User: A tyrosine on one of this target's strands touches both the first strand and the helix of a 64-residue minibinder. The target is a copper amine oxidase-like N-terminal domain-containing protein from Bacillales, possibly a single domain of it.

Target sequence: MKTFKARHLVASFMLGSLFFSGVGYAASSLAMIEVNFLPLKYYFDGVEKKAPDDQKGFTYKGTTYVPLRFVAESLSKKVGYDGKTTSIYVGKQKEGTVTYMEDMKTHTSDTGYFFDGPLTTFETNTGAKFIHGYATYNGIYGEGFIKNEYILDGQFSKFEAYLAPSLDWSKKPKSDNVGDLKLYADDKLIYSSGAIASDIQEPIKVDADLKGALKLRVEFTVKPFYNTSYNSAYVGLLDAKFIN

Starting binder: MRLKREEKSMTATQGAVTLEAIKEDGEIKYKLTINNPDGSPVEITLDMILKFAEAAILAIEELS

A model of the two together, with the target as the first chain:
Amino acid sequence: MKTFKARHLVASFMLGSLFFSGVGYAASSLAMIEVNFLPLKYYFDGVEKKAPDDQKGFTYKGTTYVPLRFVAESLSKKVGYDGKTTSIYVGKQKEGTVTYMEDMKTHTSDTGYFFDGPLTTFETNTGAKFIHGYATYNGIYGEGFIKNEYILDGQFSKFEAYLAPSLDWSKKPKSDNVGDLKLYADDKLIYSSGAIASDIQEPIKVDADLKGALKLRVEFTVKPFYNTSYNSAYVGLLDAKFIN
Amino acid sequence: MRLKREEKSMTATQGAVTLEAIKEDGEIKYKLTINNPDGSPVEITLDMILKFAEAAILAIEELS
């Protein structure tokens, strides 16, 4: 019979208990407490959701303790933990927290051909590699673009990325415009790359201050290639991320 | 149309339809999969057919 690992259960309880363990106790202390495990059922707006099997709720001294992440995520709220300050963030995350664009939930999405991370085979025209981001390709029968809208609710301070053509551009006729990026915060243009040349000497840094915007629209487009039918030439929106 | 690239394969996905290209023994083989758990017909437009054909051709360049 597989033995139940009480250390894993205690670690889960200690994290949950930190939310209710208030003033006056050091979080580094380990203690044994007697709890009553009940077969708790959770209803969110009338819909039952089941907590993970290894994260049971319980009662202790008349108080119910529940898995914080399960409850918060059931209400569509992100949970973050900063071990340096023993701080729990529900909803808006700690200043400086990075969320990659491909991990963001879109409010609306209109896309042509695109690759998204991990970008295991993408290299820039200068040989740089990026794991996170997008690459778009413009074909005969379909355009390469990403036109996504994100609800930010004022939670993010910055958007950062790099723009670069793919390595395949080193073997093609030079172009003064392979594509562009535009960012709209609350329907106002806050960033435009202008035309991206196929032979840039380094990736173009994108650094846009979101200034508490409620909504961001990202419009990343690739220009058609004249005299090309299906060549694998891309433009990258690389390491694209939102910063709290 | 979402594309994914692995060392010896590429996929193209739009709606419920996925085209997978796999390089095996120097040859590219294609598999079309429909994610349709209820069994109802999945509409495929001419536009989708042309886009999947282009993705299949792109896979030749990517995996060669």

How do the two fit together?

Expert: That tyrosine is the target's Y113. The binder's first strand pairs with the target backbone around F114, while its helix lies against Y113, Y141 and the loop around S232. Residues numbered above 100 are the target's, and the rest are the binder's. All structures here, and all verdicts on whether binding rises, falls or holds, come from computation rather than measurement.

User: What does L3T/L50I do? L3 rests on Y113, F114 and F115 and makes backbone hydrogen bonds with F114, while L50 touches Y141.

Expert: Predicted affinity is much lower, and no reliable binding pose emerges. Both leucines give way to side chains that branch next to the backbone and may fit the aromatic rings poorly, but this variant cannot separate their effects.

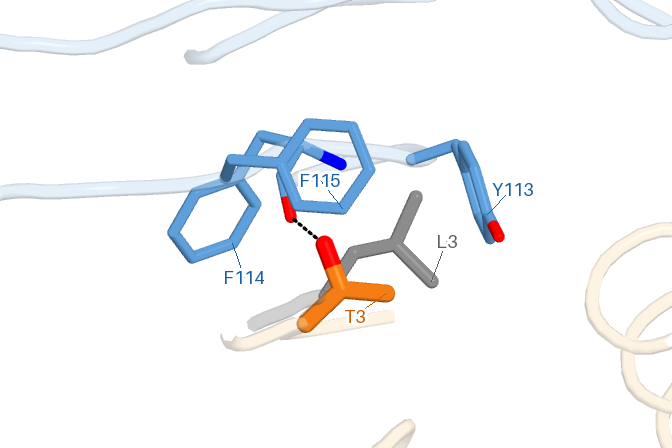
L3T beside target Y113, F114 and F115, with the old side chain gray, the new one orange and target residues blue. Dashes in these pictures mark polar contacts in a single prediction; only those that persist from model to model count as bonds in the text.

User: And R2I/E61M? R2 lies against F114 and forms a salt bridge with D116. E61 touches Y230 and N231 and hydrogen-bonds to S232.

Expert: This pair also has far lower predicted affinity, with no trustworthy placement on the target. Neither hydrophobic replacement can supply the old side chain's polar bonds, so either could be responsible.

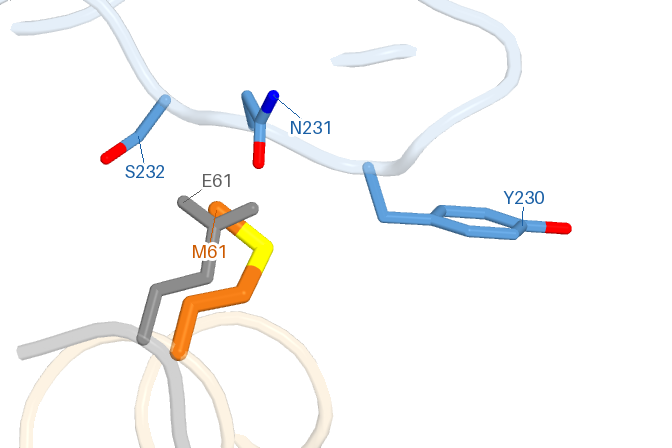
E61M with target Y230, N231 and S232.

User: What about L3I alone, where leucine meets Y113, F114 and F115?

Expert: Predicted affinity is sharply lower, and the pose becomes uncertain. Isoleucine is as large and hydrophobic as leucine, so shape probably matters here. Like threonine, it branches close to the backbone, which may spoil the fit among the rings.

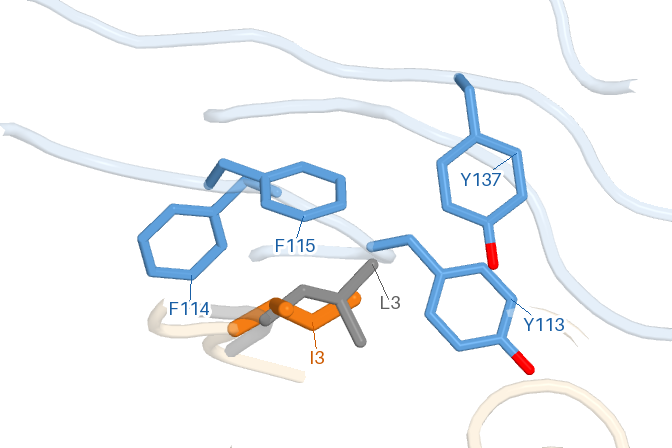
L3I among target Y113, F114, F115 and Y137.

User: In the helix, L58 sits against Y137 and S232. How does L58Q fare?

Expert: Its predicted affinity is lower. Q58 keeps the Y137 contact and hydrogen-bonds to Y234, and L3 now reaches Y137, but E54 loses its hydrogen bonds to Y113 and the G142 backbone. A polar amide seems to suit this aromatic patch less well than leucine.

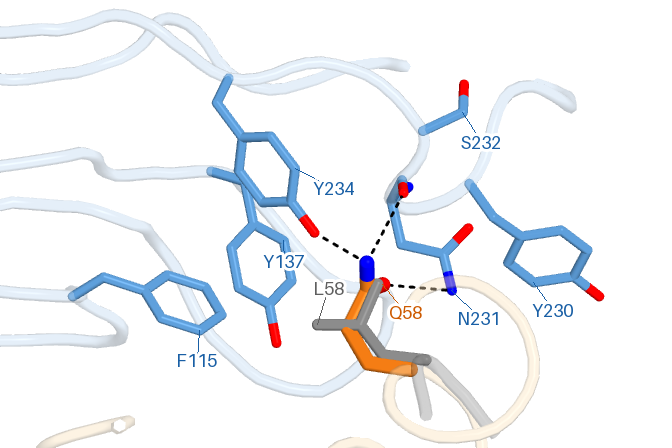
L58Q near target F115, Y137, S232 and Y234.

User: K4 forms a salt bridge with D116 and a hydrogen bond to the G117 backbone. What happens with K4Q?

Expert: The mutation lowers predicted affinity. Q4 only grazes F115 and D116, and E61 loses its contact with N231 and its bond to the S232 backbone. The missing positive charge beside D116 is a likely cause.

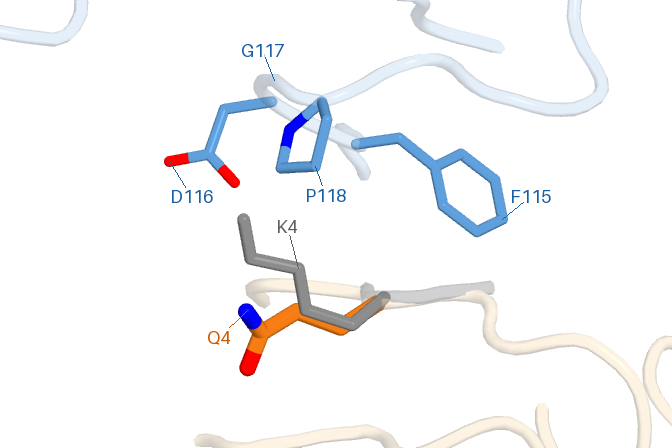
K4Q beside target F115, D116, G117 and P118.

User: How about R5Y/A55V? R5 lies on F115 and T121, with its backbone bonded to T120, and A55 just brushes Y113.

Expert: Predicted affinity is about the same, so the starting design remains the current lead. Y5 still covers F115 and T121, V55 meets Y113, and K51 reaches Y141. However, the bond to T120 disappears, as does E61's bond to the S232 backbone. Gains and losses may cancel.

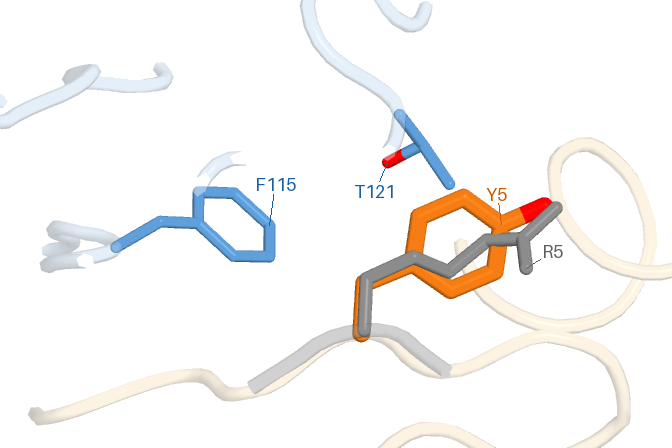
R5Y with target F115 and T121.

User: Does K4Y change things, putting a ring where lysine engages D116 and G117?

Expert: Predicted affinity comes out lower. Y4 makes only glancing contact with F115, and R5 loses its backbone bond to T120. Tyrosine, like glutamine, offers D116 no countercharge, which supports the same explanation.

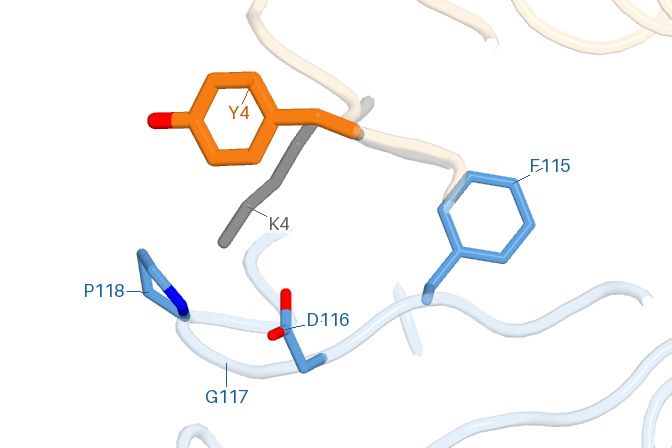
K4Y near target F115, D116, G117 and P118.

User: What of A16E/E54D? A16 is in a loop with no lasting target contact. E54 nestles against Y113, G139, I140 and Y141, hydrogen-bonding to Y113 and the backbone of I140, Y141 and G142.

Expert: Predicted affinity is higher, and this variant becomes the current lead. D54 keeps all of glutamate's contacts, while E16 stays clear of the target. L58 gains contact with F115, though R5 and K51 lose their backbone bonds to T120 and Y113, respectively. The shorter acid may seat the helix more snugly, but neither mutation can be credited alone.

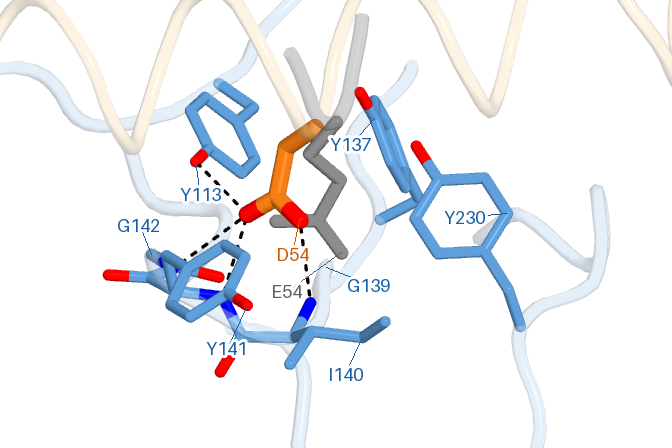
E54D with target Y113, Y137 and the stretch from G139 to G142.

User: With those mutations carried forward, what does R2E do to the arginine's place against F114 and D116?

Expert: Compared with the current lead, predicted affinity is lower. E2 still touches F114 but puts a negative charge near D116, probably turning attraction into repulsion.

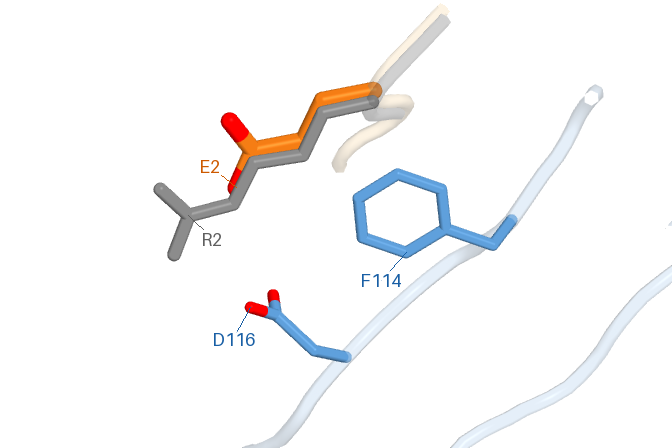
R2E beside target F114 and D116.

User: K51 leans on Y113, and E62 touches Y234 and hydrogen-bonds to it and to S232. What is the prediction for K51Y/E62S?

Expert: Much lower predicted affinity, without a dependable pose. A rigid ring at 51 might crowd Y113, or serine might be too short to replace glutamate's bonds. The pair leaves that open.

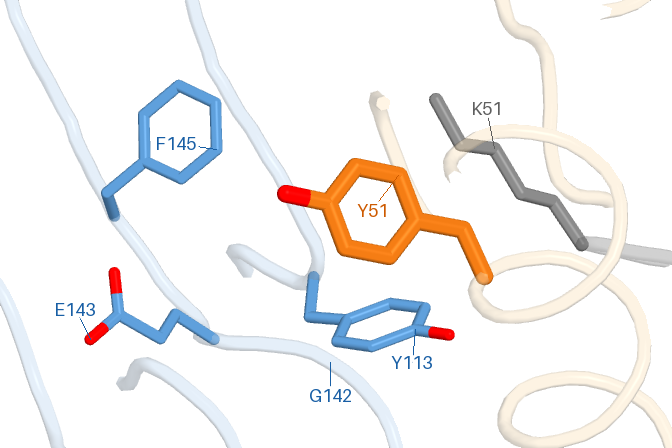
K51Y near target Y113, G142, E143 and F145.

User: And Q14K? Q14 is on the binder's second strand and makes no persistent contact with the target.

Expert: Predicted affinity is higher, so K14 joins E16 and D54 in the current lead. The lysine has no steady target contact either, and the interface does not explain the gain. An effect on the binder's own fold or charge is possible.

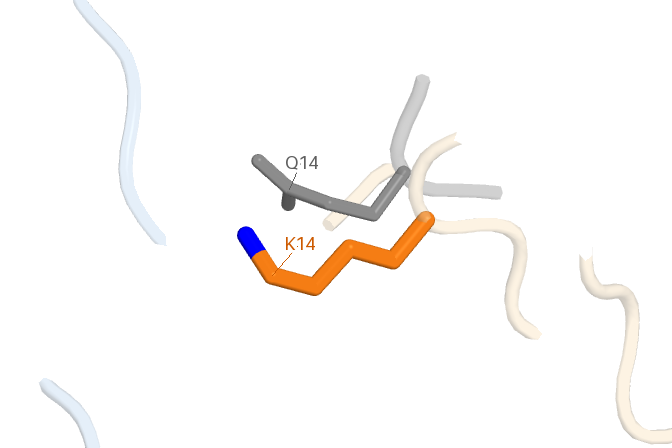
Q14K, with no target residue near enough to be drawn.

User: What follows from L50W/A55V? In the current lead, L50 contacts Y141 and A55 skims Y137.

Expert: This variant has lower predicted affinity. W50 stays on Y141 and V55 lightly touches Y113 and Y137, but L3 loses Y137 and L58 loses F115. Added bulk may nudge the binder off those rings, though either mutation could be the cause.

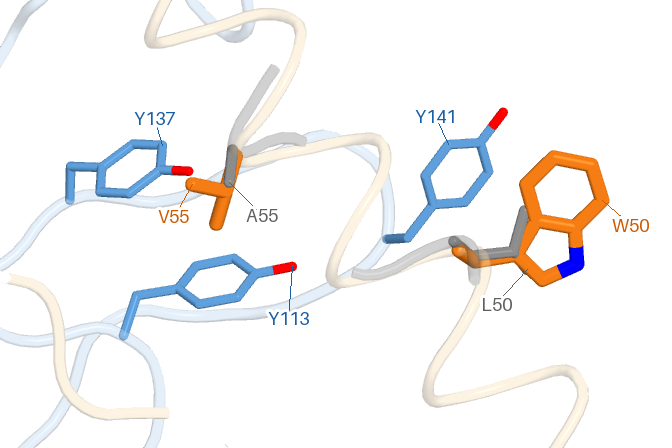
L50W and A55V with target Y113, Y137 and Y141.

User: How does E6S/A59M compare? E6 only brushes T120 and T121, and A59, in the helix, has no regular target contact.

Expert: Predicted affinity is far lower. Neither new residue holds any contact with the target, so the contacts hardly account for a drop this large. The binder's own structure may be disturbed.

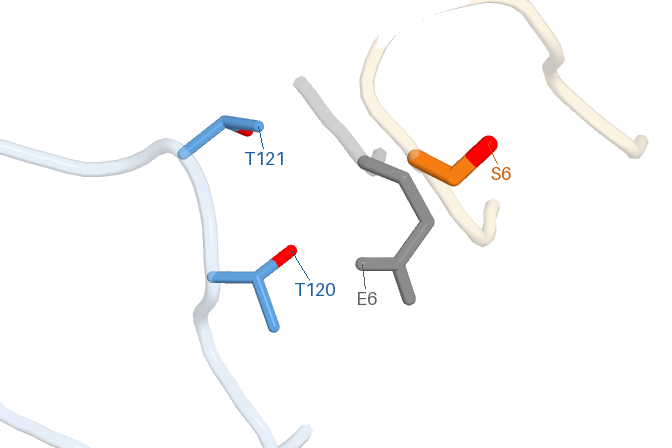
E6S near target T120 and T121.

User: What about R5K, where arginine rests on F115 and T121 and its backbone bonds to T120?

Expert: It leaves predicted affinity essentially unchanged, and the current lead keeps R5. K5 covers F115 and T121 without the T120 bond. Since tyrosine also makes those contacts, a sizeable packing surface may matter more here than charge.

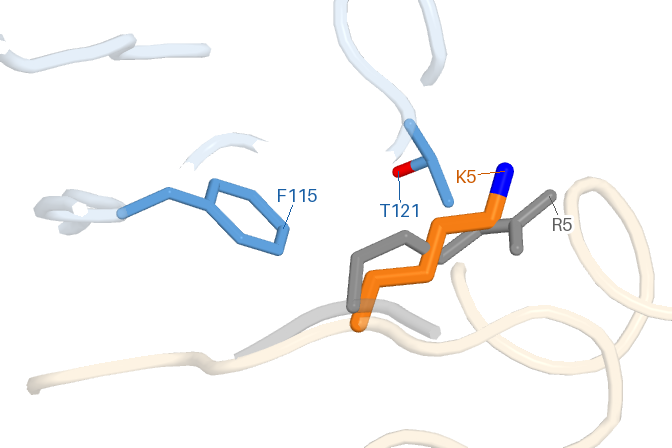
R5K with target F115 and T121.

User: And K4L/E6R? K4 has its salt bridge to D116 and bonds to the backbone of D116 and G117, while E6 lightly contacts T120 and T121.

Expert: Predicted affinity is lower by a wide margin, and no convincing pose is found. Removing K4's charge is a plausible contributor, as in the other variants there, but the charge reversal at 6 may add to it.

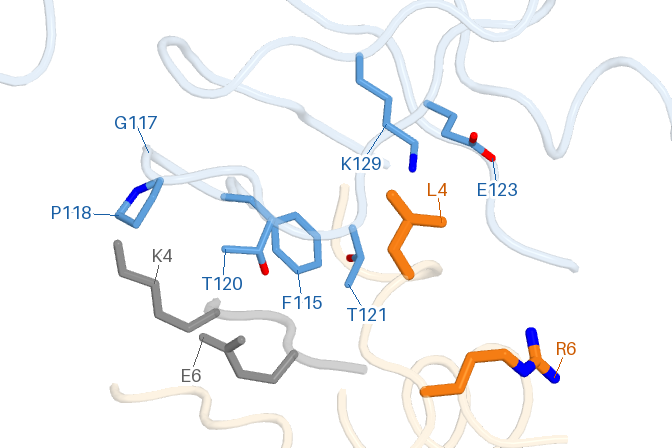
K4L and E6R laid onto the earlier design's pose, near target F115, G117, P118, T120 and T121.

User: What happens with A55D/E62K? A55 grazes Y137. E62 touches and hydrogen-bonds to Y234, and sits near the like-charged D168.

Expert: The result is much lower predicted affinity and no reliable pose. Lysine might be expected to suit D168, but it could forfeit the Y234 bond, while D55 may force a charge against aromatic rings. Their shares cannot be told apart.

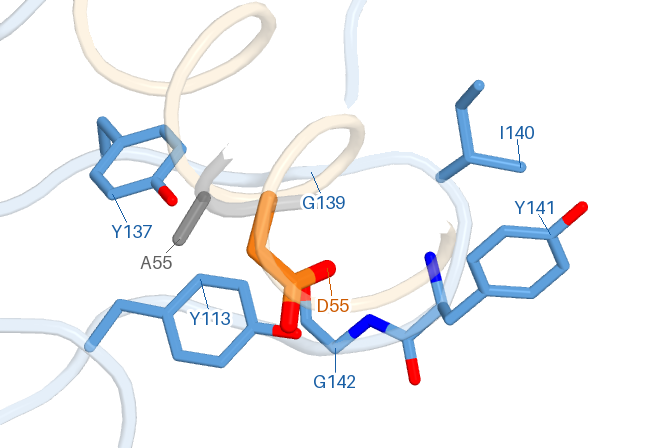
A55D laid onto the earlier design's pose, near target Y113, Y137 and Y141.

User: Which design is best overall?

Expert: The one carrying Q14K/A16E/E54D. Its predicted affinity is far higher than the starting design's, and its interface is modelled with confidence.

Final binder: MRLKREEKSMTATKGEVTLEAIKEDGEIKYKLTINNPDGSPVEITLDMILKFADAAILAIEELS

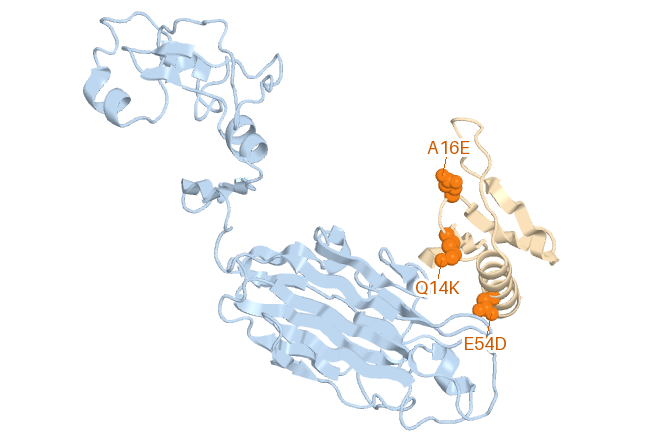
The final complex, with the target pale blue, the binder pale orange and side chains that differ from the start as orange spheres.

User: So what does this target want from a binder?

Expert: The predictions favor a strand that pairs with the target backbone at G112 and F114 through binder M1 and L3. Position 3 wants leucine among Y113, F114, F115 and Y137, and positions 2 and 4 want positive side chains facing D116. Position 5 appears more tolerant, provided it covers F115 and T121.

In the helix, they favor an acid at 54 that bonds to Y113 and the backbone from I140 to G142, with aspartate in the best design. They also favor leucine at 58 against F115, Y137 and Y234. L50, K51, E61 and E62 complete the interface, although these change only in paired mutations, so their individual needs are less certain. K14 and E16 accompany the predicted gains without steady target contact.

The predictions argue against branching next to the backbone at 3, a negative charge at 2, a neutral residue at 4 and a polar amide at 58. More tentatively, they discourage enlarging 50 and 55 together, or assuming that positions with little contact, such as 6 and 59, are free to change.